Engineer: What surface does this nanobody cover on its target, a bacterial nucleotidyltransferase substrate binding protein?

Target: MAEILDLTALDKATASFKVALDEYAKDTSNEFVRDACIQRFEYCYDLAAKMIARYLSMAAANPSEVKEMSFQDKVREAYSQKLLQNSWDVWWVYRDNRNKTSHSYNLNVVLEIMQDIDSFYDEVAYLLHALQTKSKTQGAS

Starting binder: QLQLVESGGGLVQAGGSMRLSCAASRNIATALVGWHRQAPGKQRELVAKIIGDIITYADSVKGRFTISRDNTKNTVYLQMNSLKVEDTAVYYCAARLPGQTPWYWGQGTQVTVSS

Structure prediction before any mutation:
């Protein structure tokens, strides 16, 4: 039986993301490192969304109601539970950036995404820490 | 569908202050709103932006410029202090609304800083 909340993938993805961001900060003209930042943003976003949904389902009195929630409502609920630093008033930007990476994009789109990428890292790092803390204190969170 | 109108630009002496306003035609409380500028012969650059409680400034204006928002007036401000000649540019207000792809741009307001 798998752990109720396994954070291994999110932990590894978050660390890998930080490495790419630190390398990019050394030379922001490096398009290869920039591409790595974009790819690792995608990993972290997808894993963060999955971990939010999974945690809310495990914590809910009625998990099937969480399954029917929009992503927007899941973000609002995660924020209210102190899992996120920011609510949907910020997270819609991250969702839009993730959608842009699923389509063809030019340099202007890439650079626009890079404007928000450090704040997104802060959000995912916060989420990871919050989920780790809840696992330690409750064993089922 | 969203219109943005900048005002408050003009001529100012170096070391002076100026406040730009960006009036929106509808509610922008949840919008990403930013100020950009374009100096002659240069590419347009981000000056400051606000989304939720997150504020970002370009390094060249940090400590001198302040972005703020009054949601009751659908207006975003750029307070510019300690102005330098290199701040001379056309300043544009821009916004993106949740769930929408296009950026909405104002027509721009000229800021000229004289020595």
């Amino acid at each position: 039986m798998a752990e109720i909340l396994d954070l291994t993938a999110l932990d590894k993805a978050t660390a890998s993301f930080k490495v790419a961001l630190d390398e990019y900060a050394k030379d922001t003209s490096n398009e290869f490192v920039r591409d790595a930042c974009i790819q690792r943003f995608e990993y972290c976003y997808d894993l963060a969304a999955k971990m939010i949904a999974r945690y809310l389902s495990m914590a809910a009195a009625n998990p099937s109601e969480v399954k029917e929630m929009s992503f927007q409502d899941k973000v609002r609920e995660a924020y209210s539970q102190k899992l996120l630093q920011n609510s949907w008033d910020v997270w819609w930007v991250y969702r839009d950036n993730r959608n842009k990476t699923s389509h063809s994009y030019n340099l202007n789109v890439v650079l626009e995404i890079m404007q928000d990428i450090d704040s997104f890292y802060d959000e995912v790092a916060y989420l990871l820490h919050a989920l780790q803390t809840k696992s330690k204190t409750q064993g089922a969170s | 569908q969203l219109q943005l109108v900048e005002s408050g630009g003009g001529l100012v002496q170096a070391g002076g202050s100026m406040r730009l306003s960006c009036a929106a035609s509808r509610n922008i409380a949840t919008a990403l709103v930013g100020w950009h500028r374009q100096a002659p012969g240069k590419q347009r650059e981000l000056v400051a932006k606000i989304i939720g409680d997150i504020i970002t400034y370009a390094d060249s204006v940090k400590g001198r410029f302040t972005i703020s928002r009054d949601n009751t007036k659908n207006t975003v401000y750029l307070q510019m202090n300690s102005l330098k000649v290199e701040d001379t540019a056309v300043y544009y207000c821009a916004a993106r609304l949740p769930g929408q792809t296009p950026w909405y741009w104002g027509q721009g307001t000229q800021v000229t800083v004289s020595s």

Analyst: A mostly helical patch, where the target's hydrophobic V90, W92 and V93 lie alongside its polar Q115 and acidic D96, E112 and D116. All structures and outcomes here are predicted, not measured. Numbering is sequential along each chain, and residues are the binder's unless assigned to the target. Each step modifies the reference, the best design so far.

Engineer: In CDR1, T30's backbone hydrogen-bonds to target W92, and L32 rests against target W92 and V93. Would you expect T30→S/L32→D to help engagement?

Analyst: No, it should hinder engagement greatly, and no reliable pose emerges. Burying a charge against hydrophobic residues is a plausible cause, though neither change is isolated.

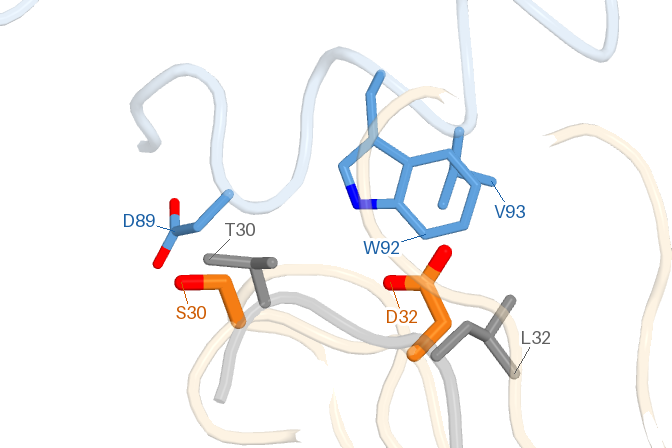
T30→S/L32→D overlaid on the reference pose near target D89, W92 and V93, with old side chains gray, new ones orange and target residues blue. These views use one predicted model apiece and draw its polar contacts as dashes; the text goes by what most predictions agree on, which may be fewer bonds.

Engineer: In CDR3, G99 has no steady contact and W103 hydrogen-bonds to target E112. Should I prioritize G99→N/W103→Y?

Analyst: Yes, predicted binding rises, and this becomes the reference. Y103 keeps the bond, N99 grazes target W92 and R95, and R96 gains a salt bridge to target E112. I51 leaves target D89 and W92. The loop may settle more favorably overall.

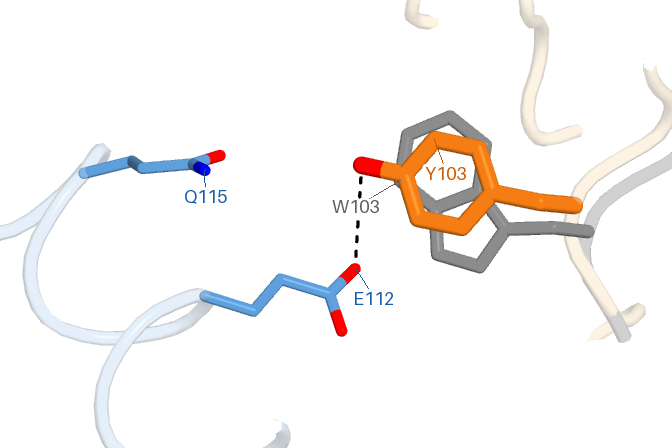
W103→Y beside target E112 and Q115.

Engineer: N99 makes only those glancing contacts. Could N99→G tighten the hold?

Analyst: No, the modelled hold is far looser. Glycine's backbone bonds to target D96, but R96 and Y103 both lose target E112. Asparagine therefore matters in this background, perhaps by restraining a loop that glycine leaves flexible.

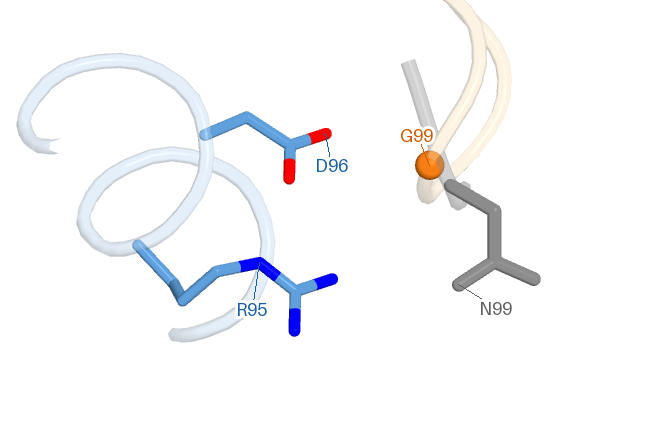
N99→G beside target R95 and D96.

Engineer: Back to T30 and its backbone bond to target W92. Would T30→W compromise the hold?

Analyst: Yes, severely, in the prediction. The binder has no convincing placement; the large indole may not fit.

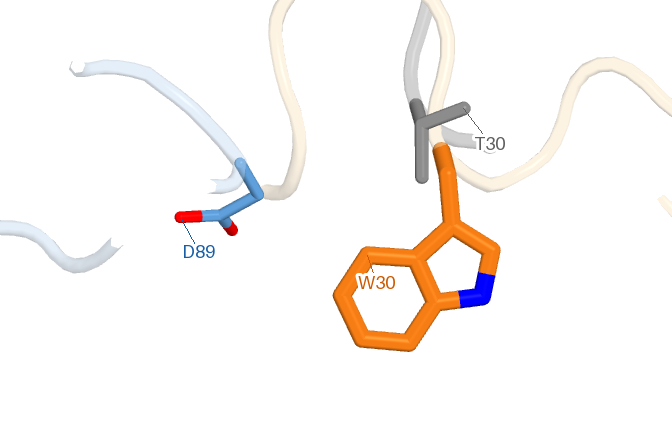
T30→W beside target D89.

Engineer: Can I order T30→R, at that same spot, without worrying about losing binding?

Analyst: No, expected binding drops sharply. R30 approaches target R76, suggesting repulsion between positive charges. Framework L46 also leaves target Q115, and R96 loses its salt bridge to target D96.

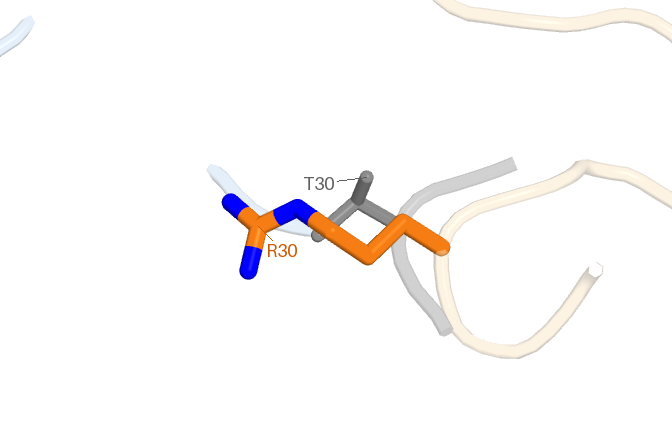
T30→R, with no target residue close enough to be drawn.

Engineer: L32 and CDR3's R96 both lean on target W92. R96 also pairs with target D96 and E112, near target K100. Would you keep L32→Y/R96→D or drop it?

Analyst: Drop it; computed binding suffers badly, with no dependable pose. Reversing the charge beside acidic partners probably hurts, though the tyrosine could contribute.

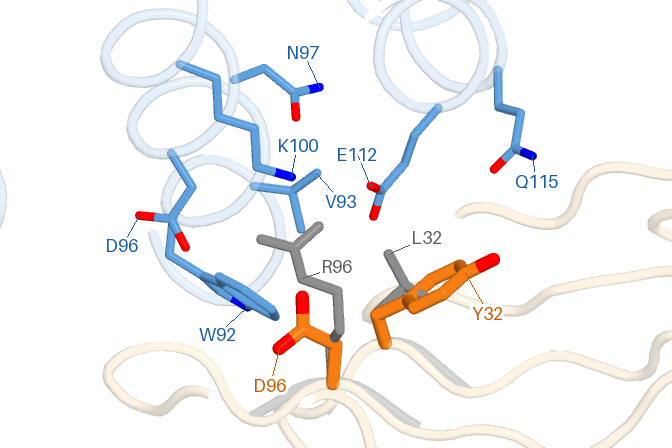
L32→Y/R96→D overlaid on the reference pose near target W92, D96, K100 and E112.

Engineer: G52, in CDR2, brushes target D89 and V90. Would you expect G52→L to help engagement?

Analyst: No, predicted engagement is far poorer and the placement uncertain. There may be no room for a side chain, or the turn may need glycine's backbone freedom.

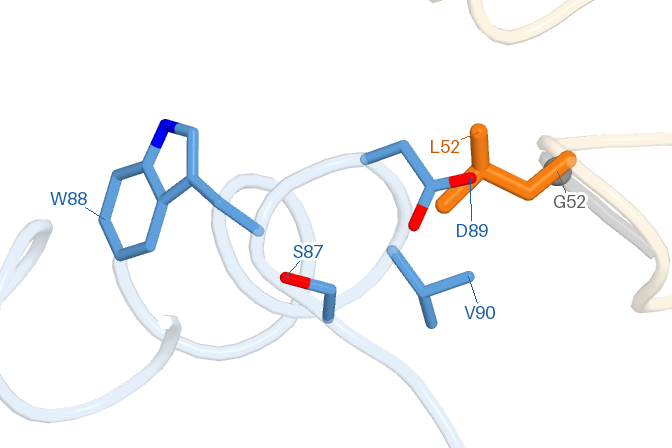
G52→L overlaid on the reference pose near target S87, W88, D89 and V90.

Engineer: L32 contacts target W92, while CDR2's I51 contacts target V90 and V93. Should I prioritize L32→A/I51→L?

Analyst: Yes, modelled binding rises, making this the reference. A32 still meets target W92, and L51 now reaches it too. R96 trades target D96 and E112 for target N97 and D116, while N99's backbone bonds to target D96. Trimming one side chain may let the other fit better, but their contributions aren't separated.

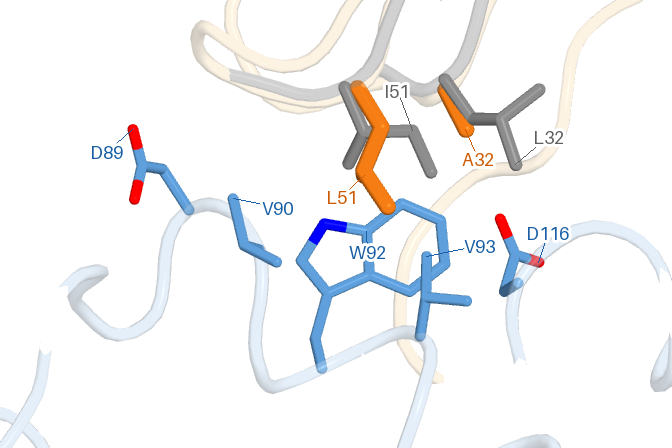
L32→A/I51→L beside target V90, W92 and V93.

Engineer: In CDR2, K49 hydrogen-bonds to target Q115 and forms a salt bridge with target D116; I54 lies against target N86 and V90. Could K49→H/I54→L give a tighter hold?

Analyst: No, a looser one is predicted. H49 hydrogen-bonds to both partners but lacks the salt bridge, and L54 retains only target V90. Either loss could be responsible.

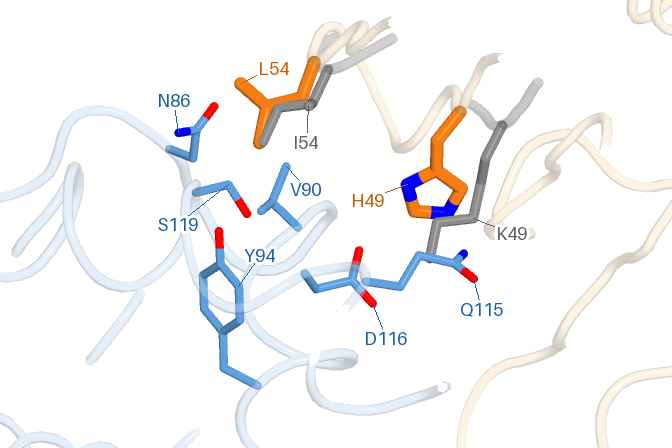
K49→H/I54→L beside target N86, V90, Q115 and D116.

Engineer: G52 skims target D89 and V90, and CDR3's L97 skims target W92 and D96. Would G52→D/L97→W compromise the hold?

Analyst: Yes, the computed hold is much weaker, without a trustworthy pose. This fits position 52 needing glycine, although tryptophan's bulk may also interfere.

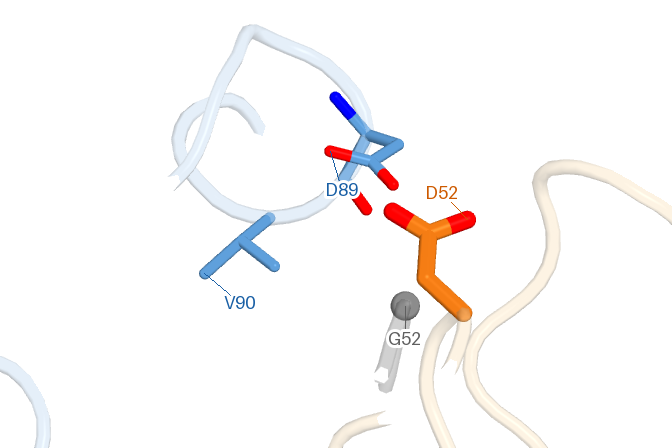
G52→D overlaid on the reference pose near target D89 and V90.

Engineer: A32 touches target W92, while N99 hydrogen-bonds to target R95 and, through its backbone, target D96. Can I order A32→Y/N99→D without risking binding?

Analyst: No, predicted binding falls steeply. Y32 adds contacts with target V93 and D116, and D99 forms a salt bridge with target R95, while T30 loses its backbone bond. These contacts don't readily explain the fall.

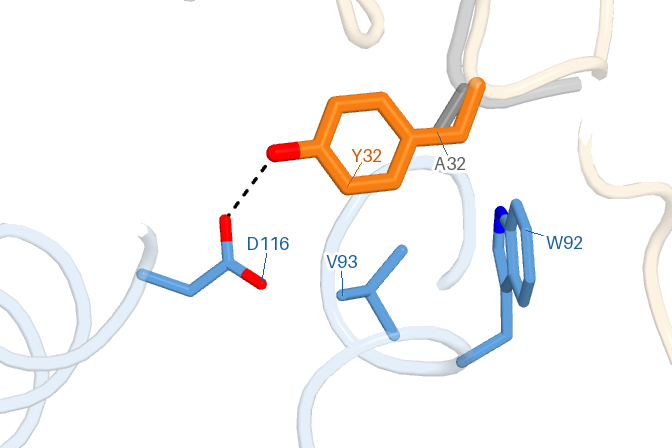
A32→Y beside target W92, V93 and D116.

Engineer: P98, in CDR3, sits against target W92. Would you keep P98→I or drop it?

Analyst: Keep it as the new reference; expected binding improves. I98 stays on target W92, I54 reaches target S119, and N99 bonds to target W88. R96 returns to target D96, leaving target N97 and D116, and T30's backbone bond disappears. Isoleucine may preserve hydrophobic contact while releasing proline's constraint on the loop.

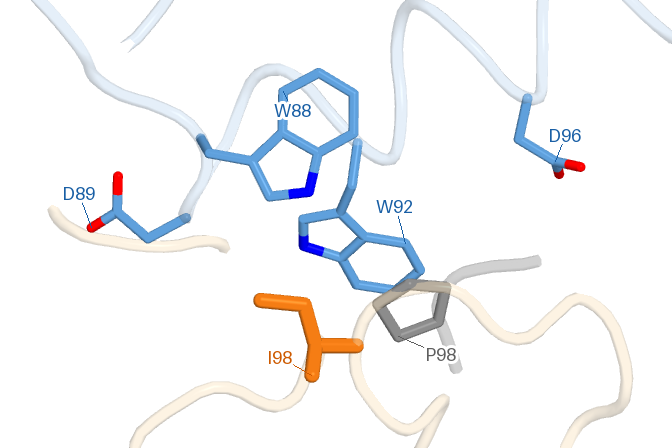
P98→I beside target W88, D89, W92 and D96.

Engineer: R96 now lies along target W92 and pairs with target D96, close to the positive target K100. Would you expect R96→M to help engagement?

Analyst: No, it should hinder engagement severely; no credible pose is predicted. Methionine removes any repulsion but cannot form a salt bridge, suggesting that arginine's pairing with acids matters more.

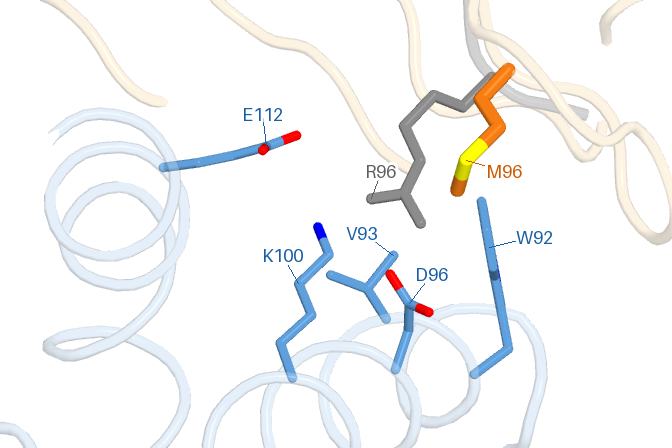
R96→M overlaid on the reference pose near target W92, D96, K100 and E112.

Engineer: L97 only grazes target W92, whereas I98 presses against it. Should I prioritize L97→A/I98→R?

Analyst: No, computed binding falls a long way. Both contacts persist, but R96, N99 and Y103 lose their bonds to target D96, W88 and E112, respectively. The changes may together displace CDR3.

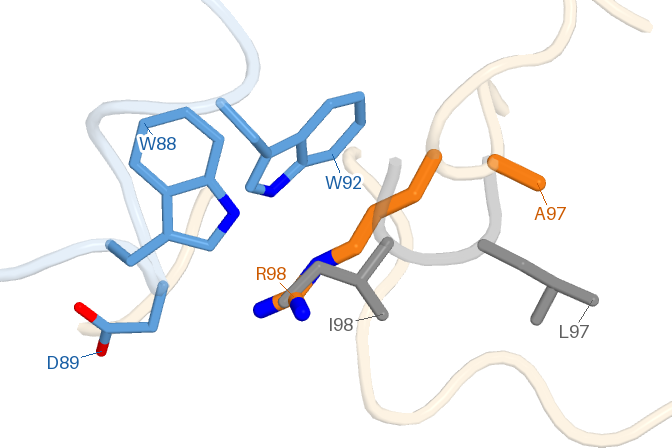
L97→A/I98→R beside target W88, D89 and W92.

Engineer: T101, in CDR3, hydrogen-bonds to target D96. Could T101→S tighten the hold?

Analyst: No, the predicted hold stays similar, and the reference keeps threonine. Serine makes the same bond, so threonine's methyl group seems dispensable.

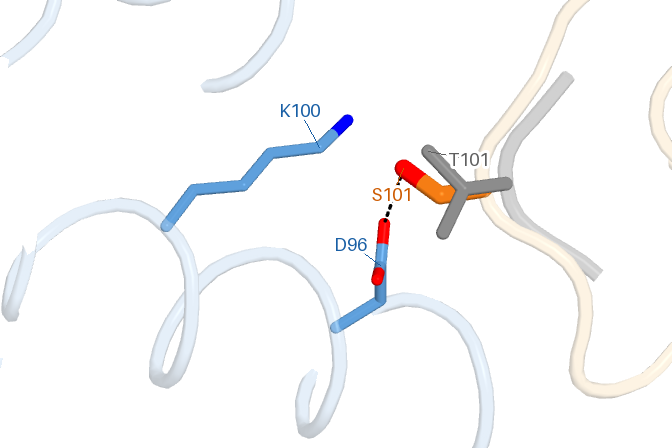
T101→S beside target D96 and K100.

Engineer: I54 nestles against target V90 and S119. Would I54→L alone compromise the hold?

Analyst: Yes, the modelled hold weakens greatly. L54 loses target S119, and CDR3 rearranges: R96 and N99 switch partners, and Y103 loses its bond to target E112. Isoleucine's branching near the backbone may help seat the binder, consistent with the earlier decline for K49→H/I54→L.

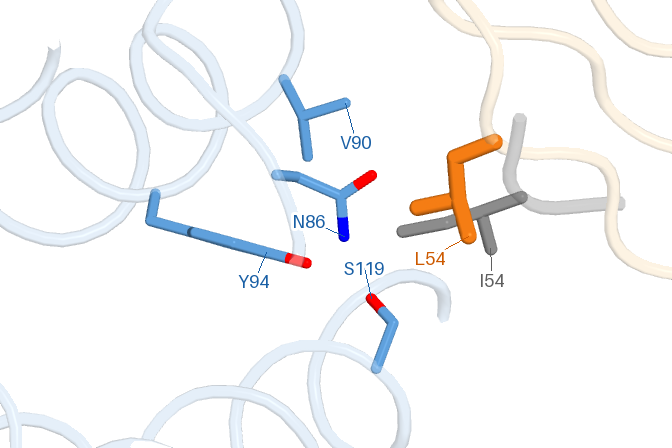
I54→L beside target N86, V90, Y94 and S119.

Engineer: Which design comes out best?

Analyst: The one carrying L32→A/I51→L/P98→I/G99→N/W103→Y. It is predicted to bind far better than the start, with a confidently modelled interface.

Final binder: QLQLVESGGGLVQAGGSMRLSCAASRNIATAAVGWHRQAPGKQRELVAKILGDIITYADSVKGRFTISRDNTKNTVYLQMNSLKVEDTAVYYCAARLINQTPYYWGQGTQVTVSS

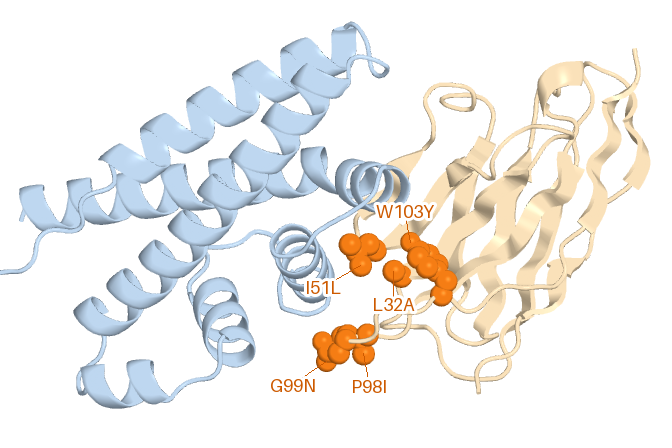
The final complex, with the target pale blue, the binder pale orange and side chains that differ from the start as orange spheres.

Engineer: What does this target want from a binder?

Analyst: The predictions favor closely fitted hydrophobic side chains over target V90, W92 and V93: small A32 together with L51, plus isoleucines at 54 and 98. They favor positive K49 and R96 facing target D116 and D96, with L46 against target Q115. Hydrogen-bonding side chains complete the interface: N99 to target W88, a hydroxyl at 101 to target D96, and Y103 to target E112.

They disfavor bulky residues at 30, replacing G52 or R96, leucine at 54 and glycine at 99. Aspartate or tyrosine at 32, histidine at 49, arginine at 98 and aspartate at 99 also look risky, though each appears only alongside another change.